User: How does a small protein grip a site made of an exposed strand edge, which needs hydrogen-bond partners, and greasy helices dotted with charges? The target is a phage related protein from Bartonella.

Target: MGMSNRNKFVTINVEKCLLDIVLLPAIECNVYLRLRLQMLYTGEPLINNSQRFSYLTKCSVKRFEKALDYLLRVGVIIRLEDGRLWSSQVEEELNNFNEDLNNNKEQEGKYVN

Starting binder: EFTIKLNMGGKDFIEEALRYLLEKLKYVARSHKSHHVKHFKFSDKTVRRLPKLFDEILKQADD

Predicted starting complex, target first:
Amino acid sequence: MGMSNRNKFVTINVEKCLLDIVLLPAIECNVYLRLRLQMLYTGEPLINNSQRFSYLTKCSVKRFEKALDYLLRVGVIIRLEDGRLWSSQVEEELNNFNEDLNNNKEQEGKYVN
Amino acid sequence: EFTIKLNMGGKDFIEEALRYLLEKLKYVARSHKSHHVKHFKFSDKTVRRLPKLFDEILKQADD
């Protein structure tokens, strides 16, 4: 069963997101935002697939690869050892989402699922 | 620090979430123009350019 759940909401730190993108060119900003939203949607790193990334980011494979190179250099996107793409900001947001569930006083015990 | 919630289960999740996120980013940028954000302050040029930049991002989805 995948990490995407219907009717779920993810909390994003908008101030930090703005700081990450304010200096990015338009294509890089587009690629970054769409990739991180996909990561939040699935809850896991993105499998390296140029055609999928071109589709997800609405740009050619060549433009995507140049943008990804830049995003990797500035560190807003990281590449894992297995080649999958990830984001430390997304990881933090997903961790905060889990903590929010615990702190809503609707879940005071142990995780069952 | 501002948090927003995105509907992860929507049919057009990426585009819907992107629109919502971009609108909140524009709002936050304008709010922080009036107040300093720690060690970073957005210029008027930056704040005024964000709506057009974000509209271009959304229009690329139709190309």

Expert: It has to match both backbone and side-chain chemistry. All structures and binding changes here are computed, not measured in the lab. Each design makes swaps in the incumbent, the best binder so far, and is compared with it.

User: Binder L18, in the first helix, rests on target L33, R34 and L37. Is L18D a tighter or a looser binder?

Expert: Looser, by prediction. Aspartate forms a salt bridge with target R34 but loses L33, and binder E15 loses its own bridge to R34. The swap seems to sacrifice nonpolar contact merely to exchange bridges.

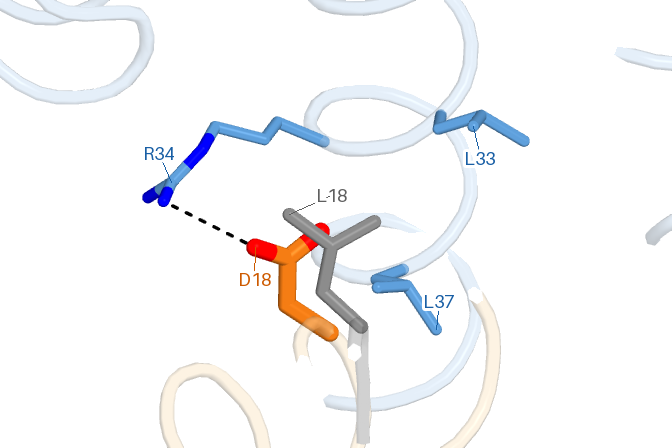
L18D beside target L33, R34 and L37, with the old side chain gray, the new one orange and target residues blue. Dashes in these pictures mark polar contacts in a single prediction; the description keeps to bonds found in a majority of the models.

User: Binder F13 touches target Y41, I14 and A17 touch target L37, and I57 meets target C29 and N30. If I order F13W+I14F+A17Y+I57W, should I expect better or worse binding?

Expert: Far worse is the prediction, with no reliable bound arrangement. Four larger rings may overcrowd the interface, but none can be blamed individually.

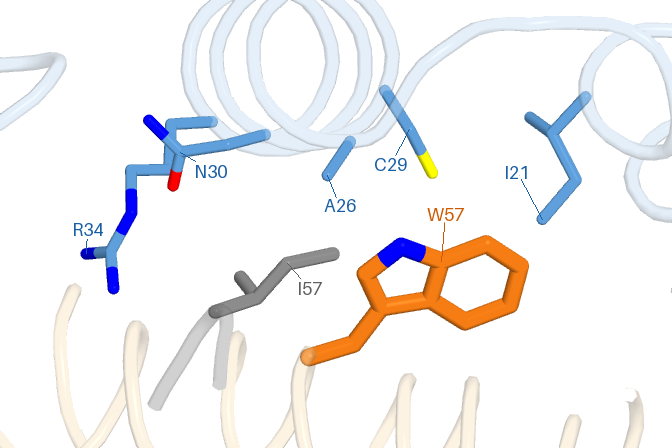
I57W, overlaid on the earlier pose, near target A26, C29 and N30.

User: Binder N7 touches target F9, K24 touches target V14, and L50 grazes target L18. Does N7T+K24D+L50F hurt?

Expert: No, it is predicted to be essentially neutral. F50 reaches target L18, I21 and V22, while D24 nearly loses V14 and T7 shifts to target N7. Gains and losses may cancel.

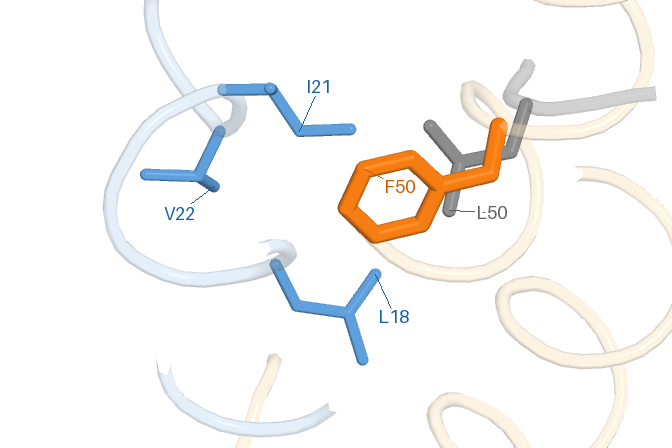
L50F with target L18, I21 and V22.

User: Binder E1 brushes target N13 and E15, F13 touches target Y41, L25 covers target V14, C17 and L18, and L58 has no steady partner. What is expected of E1D+F13G+L25R+L58A?

Expert: Binding is likely severely impaired, and no trustworthy pose emerges. Arginine's charge in a greasy patch is a plausible cause, as is losing the F13 ring.

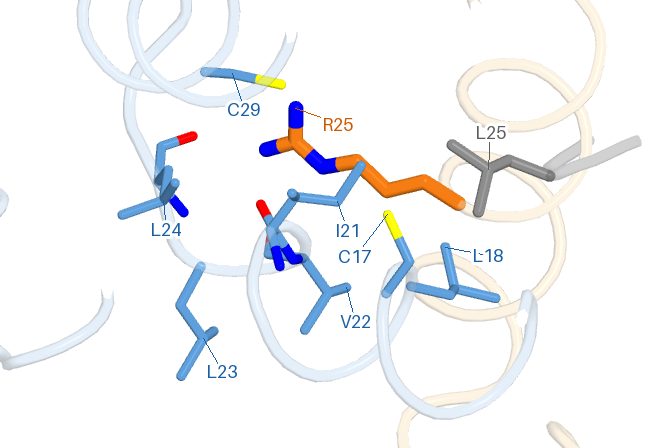
L25R, overlaid on the earlier pose, among target C17, L18 and I21.

User: Binder N7 touches target F9, L21 touches target I12, and loop residue M8 lies against target K8, F9, V10, L40 and Y41. Is N7D+M8F+L21F tighter or looser?

Expert: Neither; predicted affinity matches the incumbent. D7 keeps target F9 and F21 adds C17, but F8 loses F9 and L40, so the extra bulk appears to buy little.

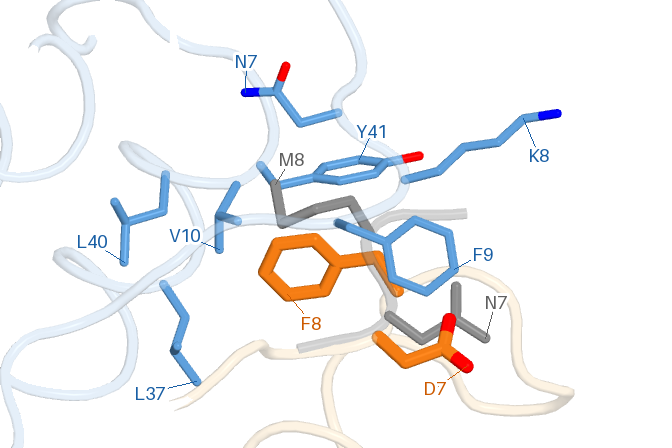
M8F and N7D beside target K8, F9, V10 and Y41.

User: M8F+L25M+I57F alters that same loop residue, the leucine on target V14, C17 and L18, and the isoleucine on target C29 and N30. Better or worse?

Expert: About the same, as modelled. M25 adds target I21 and L33, F57 adds A26 and L33, and F8 touches V10, L40 and Y41. Binder A17 and A29 lose contacts, perhaps offsetting the gains.

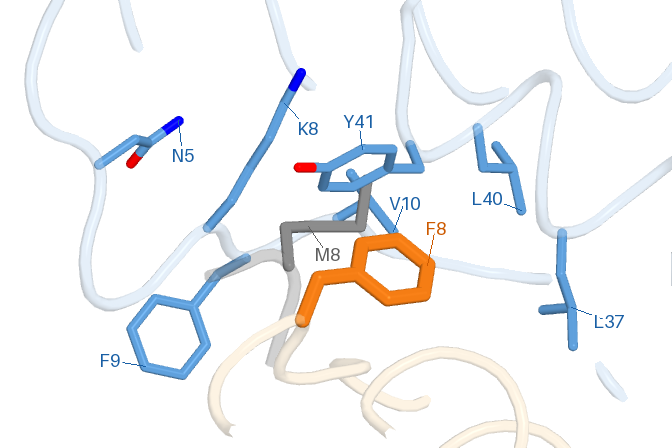
M8F with target V10, L40 and Y41.

User: Binder F13 touches target Y41, L22 grazes target L33, F40 rests on target L19, and I57 meets target C29 and N30. Would F13I+L22G+F40E+I57N hurt?

Expert: Yes, predicted binding suffers. I13 keeps Y41, and N57 hydrogen-bonds to the target A26 backbone but loses C29. G22 and E40 have no steady partners. Lost nonpolar contact is a likely cause, though no swap is isolated.

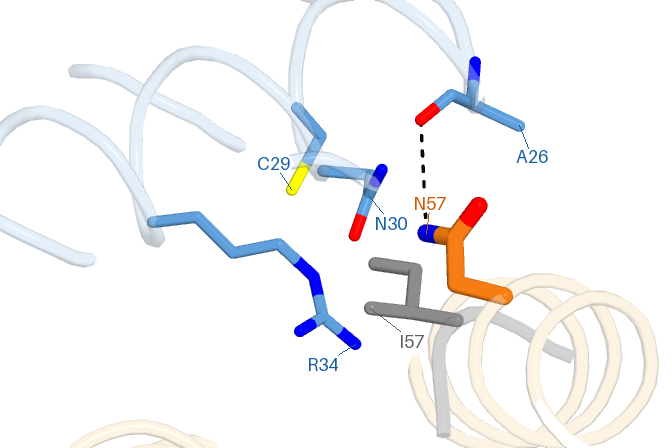
I57N near target A26, C29 and N30.

User: What is expected of L25M alone, replacing the leucine on target V14, C17 and L18?

Expert: Binding is likely improved, and this becomes the incumbent. Methionine keeps those partners and reaches target I21 and L33, while binder H32 gains a hydrogen bond to target E15. A flexible, uncharged chain probably fills this patch better. Its companion swaps may have masked that earlier.

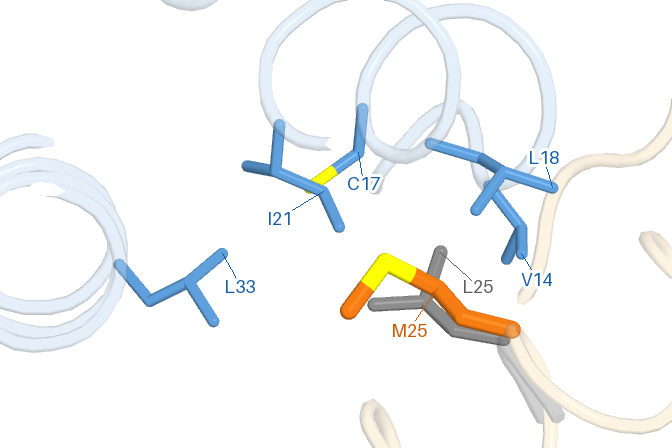
L25M among target V14, C17, L18, I21 and L33.

User: Binder K5, on the strand, lies against target F9. Tighter or looser with K5R?

Expert: Neither, in the prediction. Arginine keeps that contact, and either long, positive chain seems to serve.

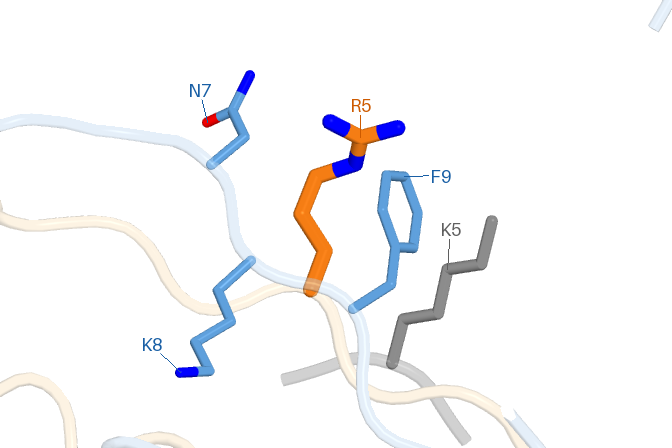
K5R beside target F9, with the old binder overlaid on the new pose.

User: Binder F2 and I4 touch target V14 and make backbone hydrogen bonds to target V14 and I12, respectively. L53 touches target A26 and C29. Does F2S+I4Y+L53M bind better or worse?

Expert: Predicted binding is about the same. S2 trades side-chain contact with V14 for a hydrogen bond to target E15, while Y4 and M53 keep their partners. Both backbone bonds survive, which may explain the tolerance.

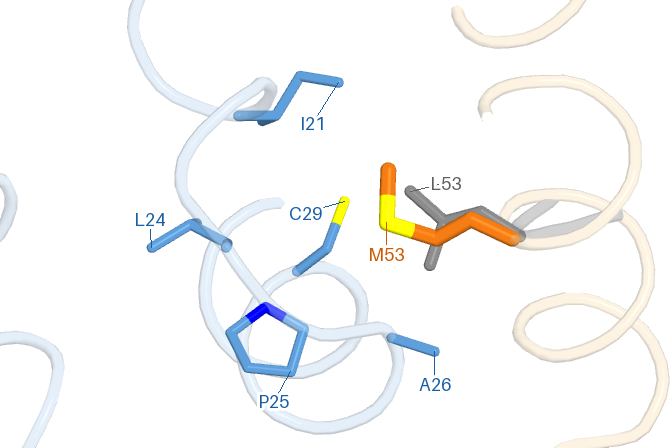
L53M with target A26 and C29.

User: Binder I4 touches target V14, K5 touches target F9, and M8 now touches target V10 and Y41. Does I4Y+K5R+M8F hurt?

Expert: No, it is predicted to help, and all three join the incumbent. Y4 and R5 keep their partners. F8 retains the backbone bond to target K8 and adds contact with K8 and L40. The ring may fill that spot better, but each swap has also appeared in a neutral design, so the credit stays with the combination.

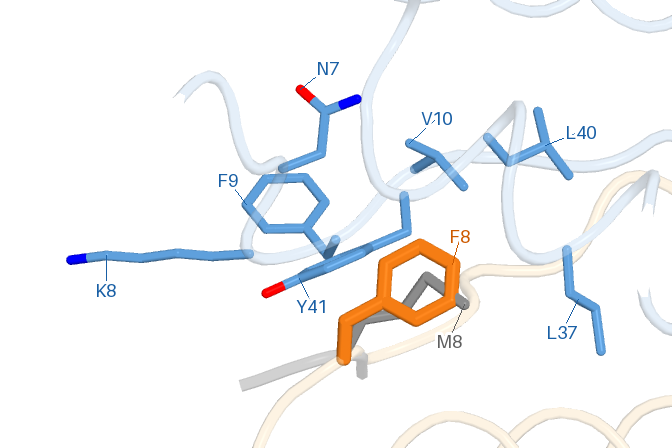
M8F against target K8, V10, L40 and Y41.

User: Binder L6 makes a backbone hydrogen bond to target V10 and touches V10 and I12. What is the forecast for L6M?

Expert: Binding is likely impaired. The backbone bond moves to target K8, and the side chain leaves I12 for Y41. Binder L21 also loses target I12 and C17. Branched leucine may help keep the strands aligned.

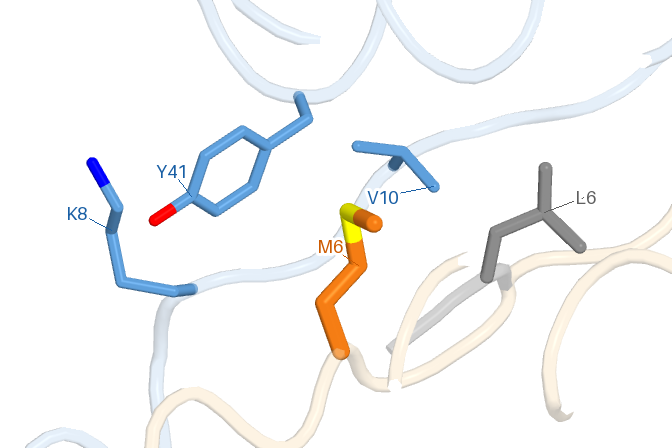
L6M near target K8, V10 and Y41, with the old binder overlaid on the new pose.

User: Binder T46, in the second helix, touches target V22. Is T46Q tighter or looser?

Expert: Neither; modelled affinity holds steady. Glutamine still touches V22, so its extra length apparently adds little.

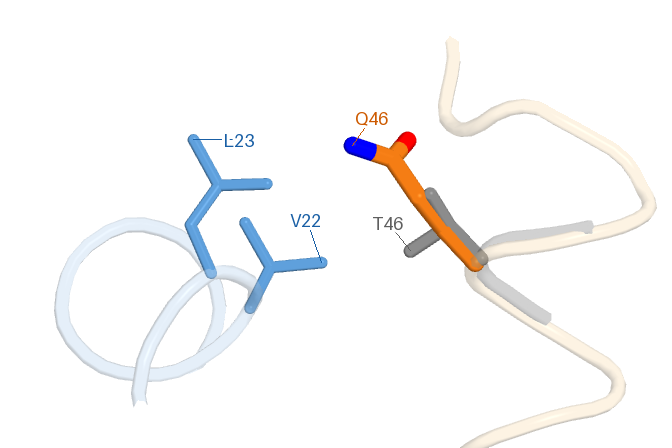
T46Q beside target V22 and L23.

User: Binder A17 grazes target L37, T46 touches target V22, L53 touches target A26 and C29, and Q60 brushes target N30 and K58. Better or worse with A17P+T46Q+L53M+Q60M?

Expert: Better; predicted binding improves, and the incumbent takes all four. P17, Q46 and M53 keep the old contacts, while M60 settles against target A26, I27 and N30. That added nonpolar contact is a plausible reason, though Q60M is never assessed alone.

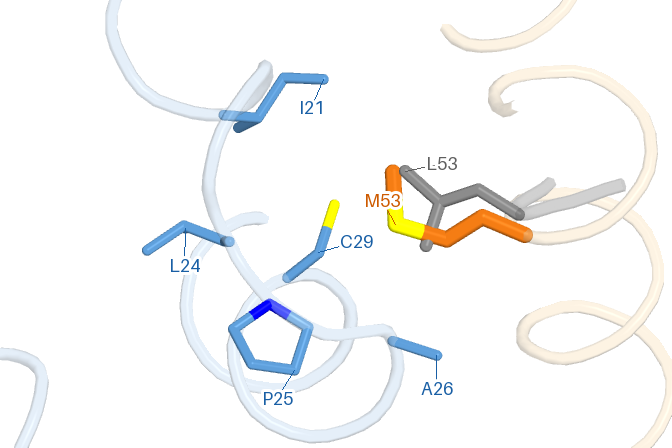
L53M among target I21, A26 and C29.

User: Binder E15 forms a salt bridge with target R34, L18 rests on target L33, R34 and L37, and K24 touches target V14. Does E15D+L18T+K24A hurt?

Expert: Yes, binding is expected to suffer. D15 bridges both target R34 and K58, but T18 loses L33 and L37, and A24 only skims V14. As with L18D, an added salt bridge seems unable to replace leucine's contacts, though three swaps share this result.

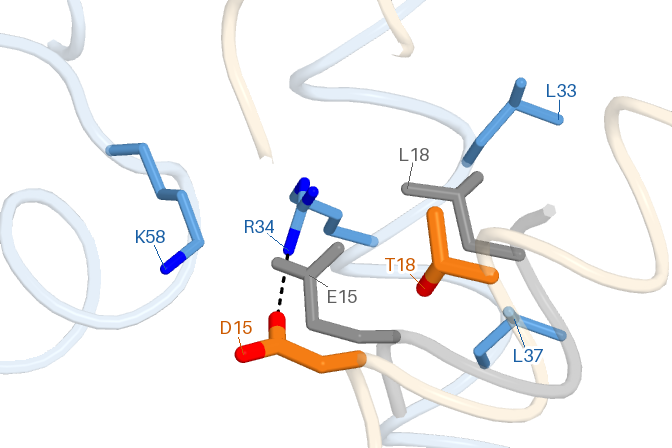
L18T and E15D with target L33, R34, L37 and K58.

User: Binder T3, on the strand, touches target N13. What is expected of T3S?

Expert: Binding is likely comparable. Serine only brushes target T11, I12 and N13, suggesting that the methyl group matters little.

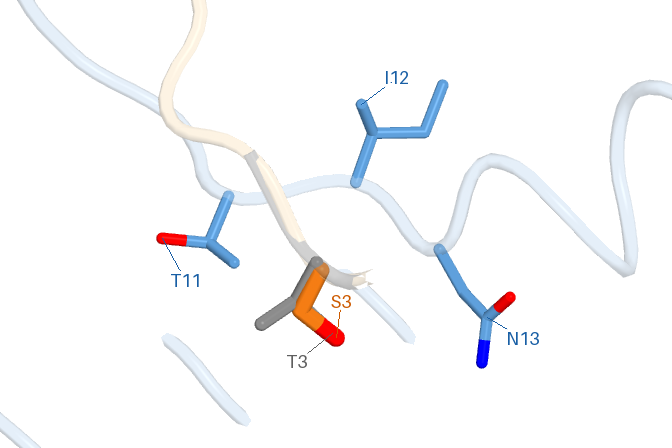
T3S beside target T11, I12 and N13.

User: Which design is best overall, and what does this target want?

Expert: The best carries I4Y+K5R+M8F+A17P+L25M+T46Q+L53M+Q60M and is predicted to bind far better than the start.

Final binder: EFTYRLNFGGKDFIEEPLRYLLEKMKYVARSHKSHHVKHFKFSDKQVRRLPKMFDEILKMADD

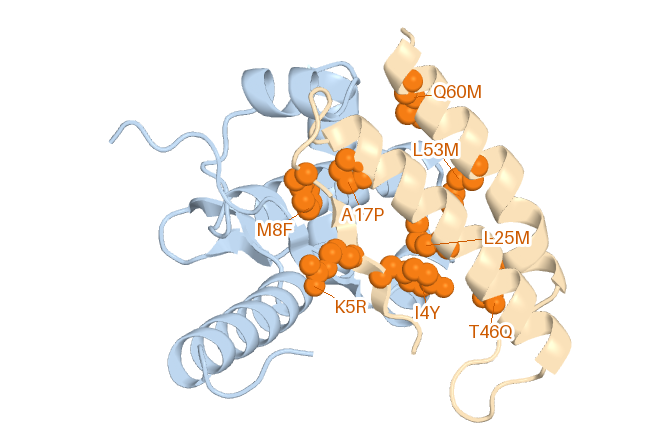
The final complex, with the target pale blue, the binder pale orange and changed side chains as orange spheres.

The predictions favor a strand whose positions 2, 4, 6 and 8 make backbone bonds to target V14, I12, V10 and K8. Leucine is preferred at 6, while 3 and 5 tolerate conservative swaps. In the first helix, they favor leucine at 18 against target L33 and L37, and methionine at 25 in the patch from target V14 to I21. With less certainty, they support phenylalanine at 8 and 40, and nonpolar chains at 53, 57 and 60 around target A26 to N30. They argue against placing polar or charged groups on these greasy contacts, even for a salt bridge, and against adding many large rings at once.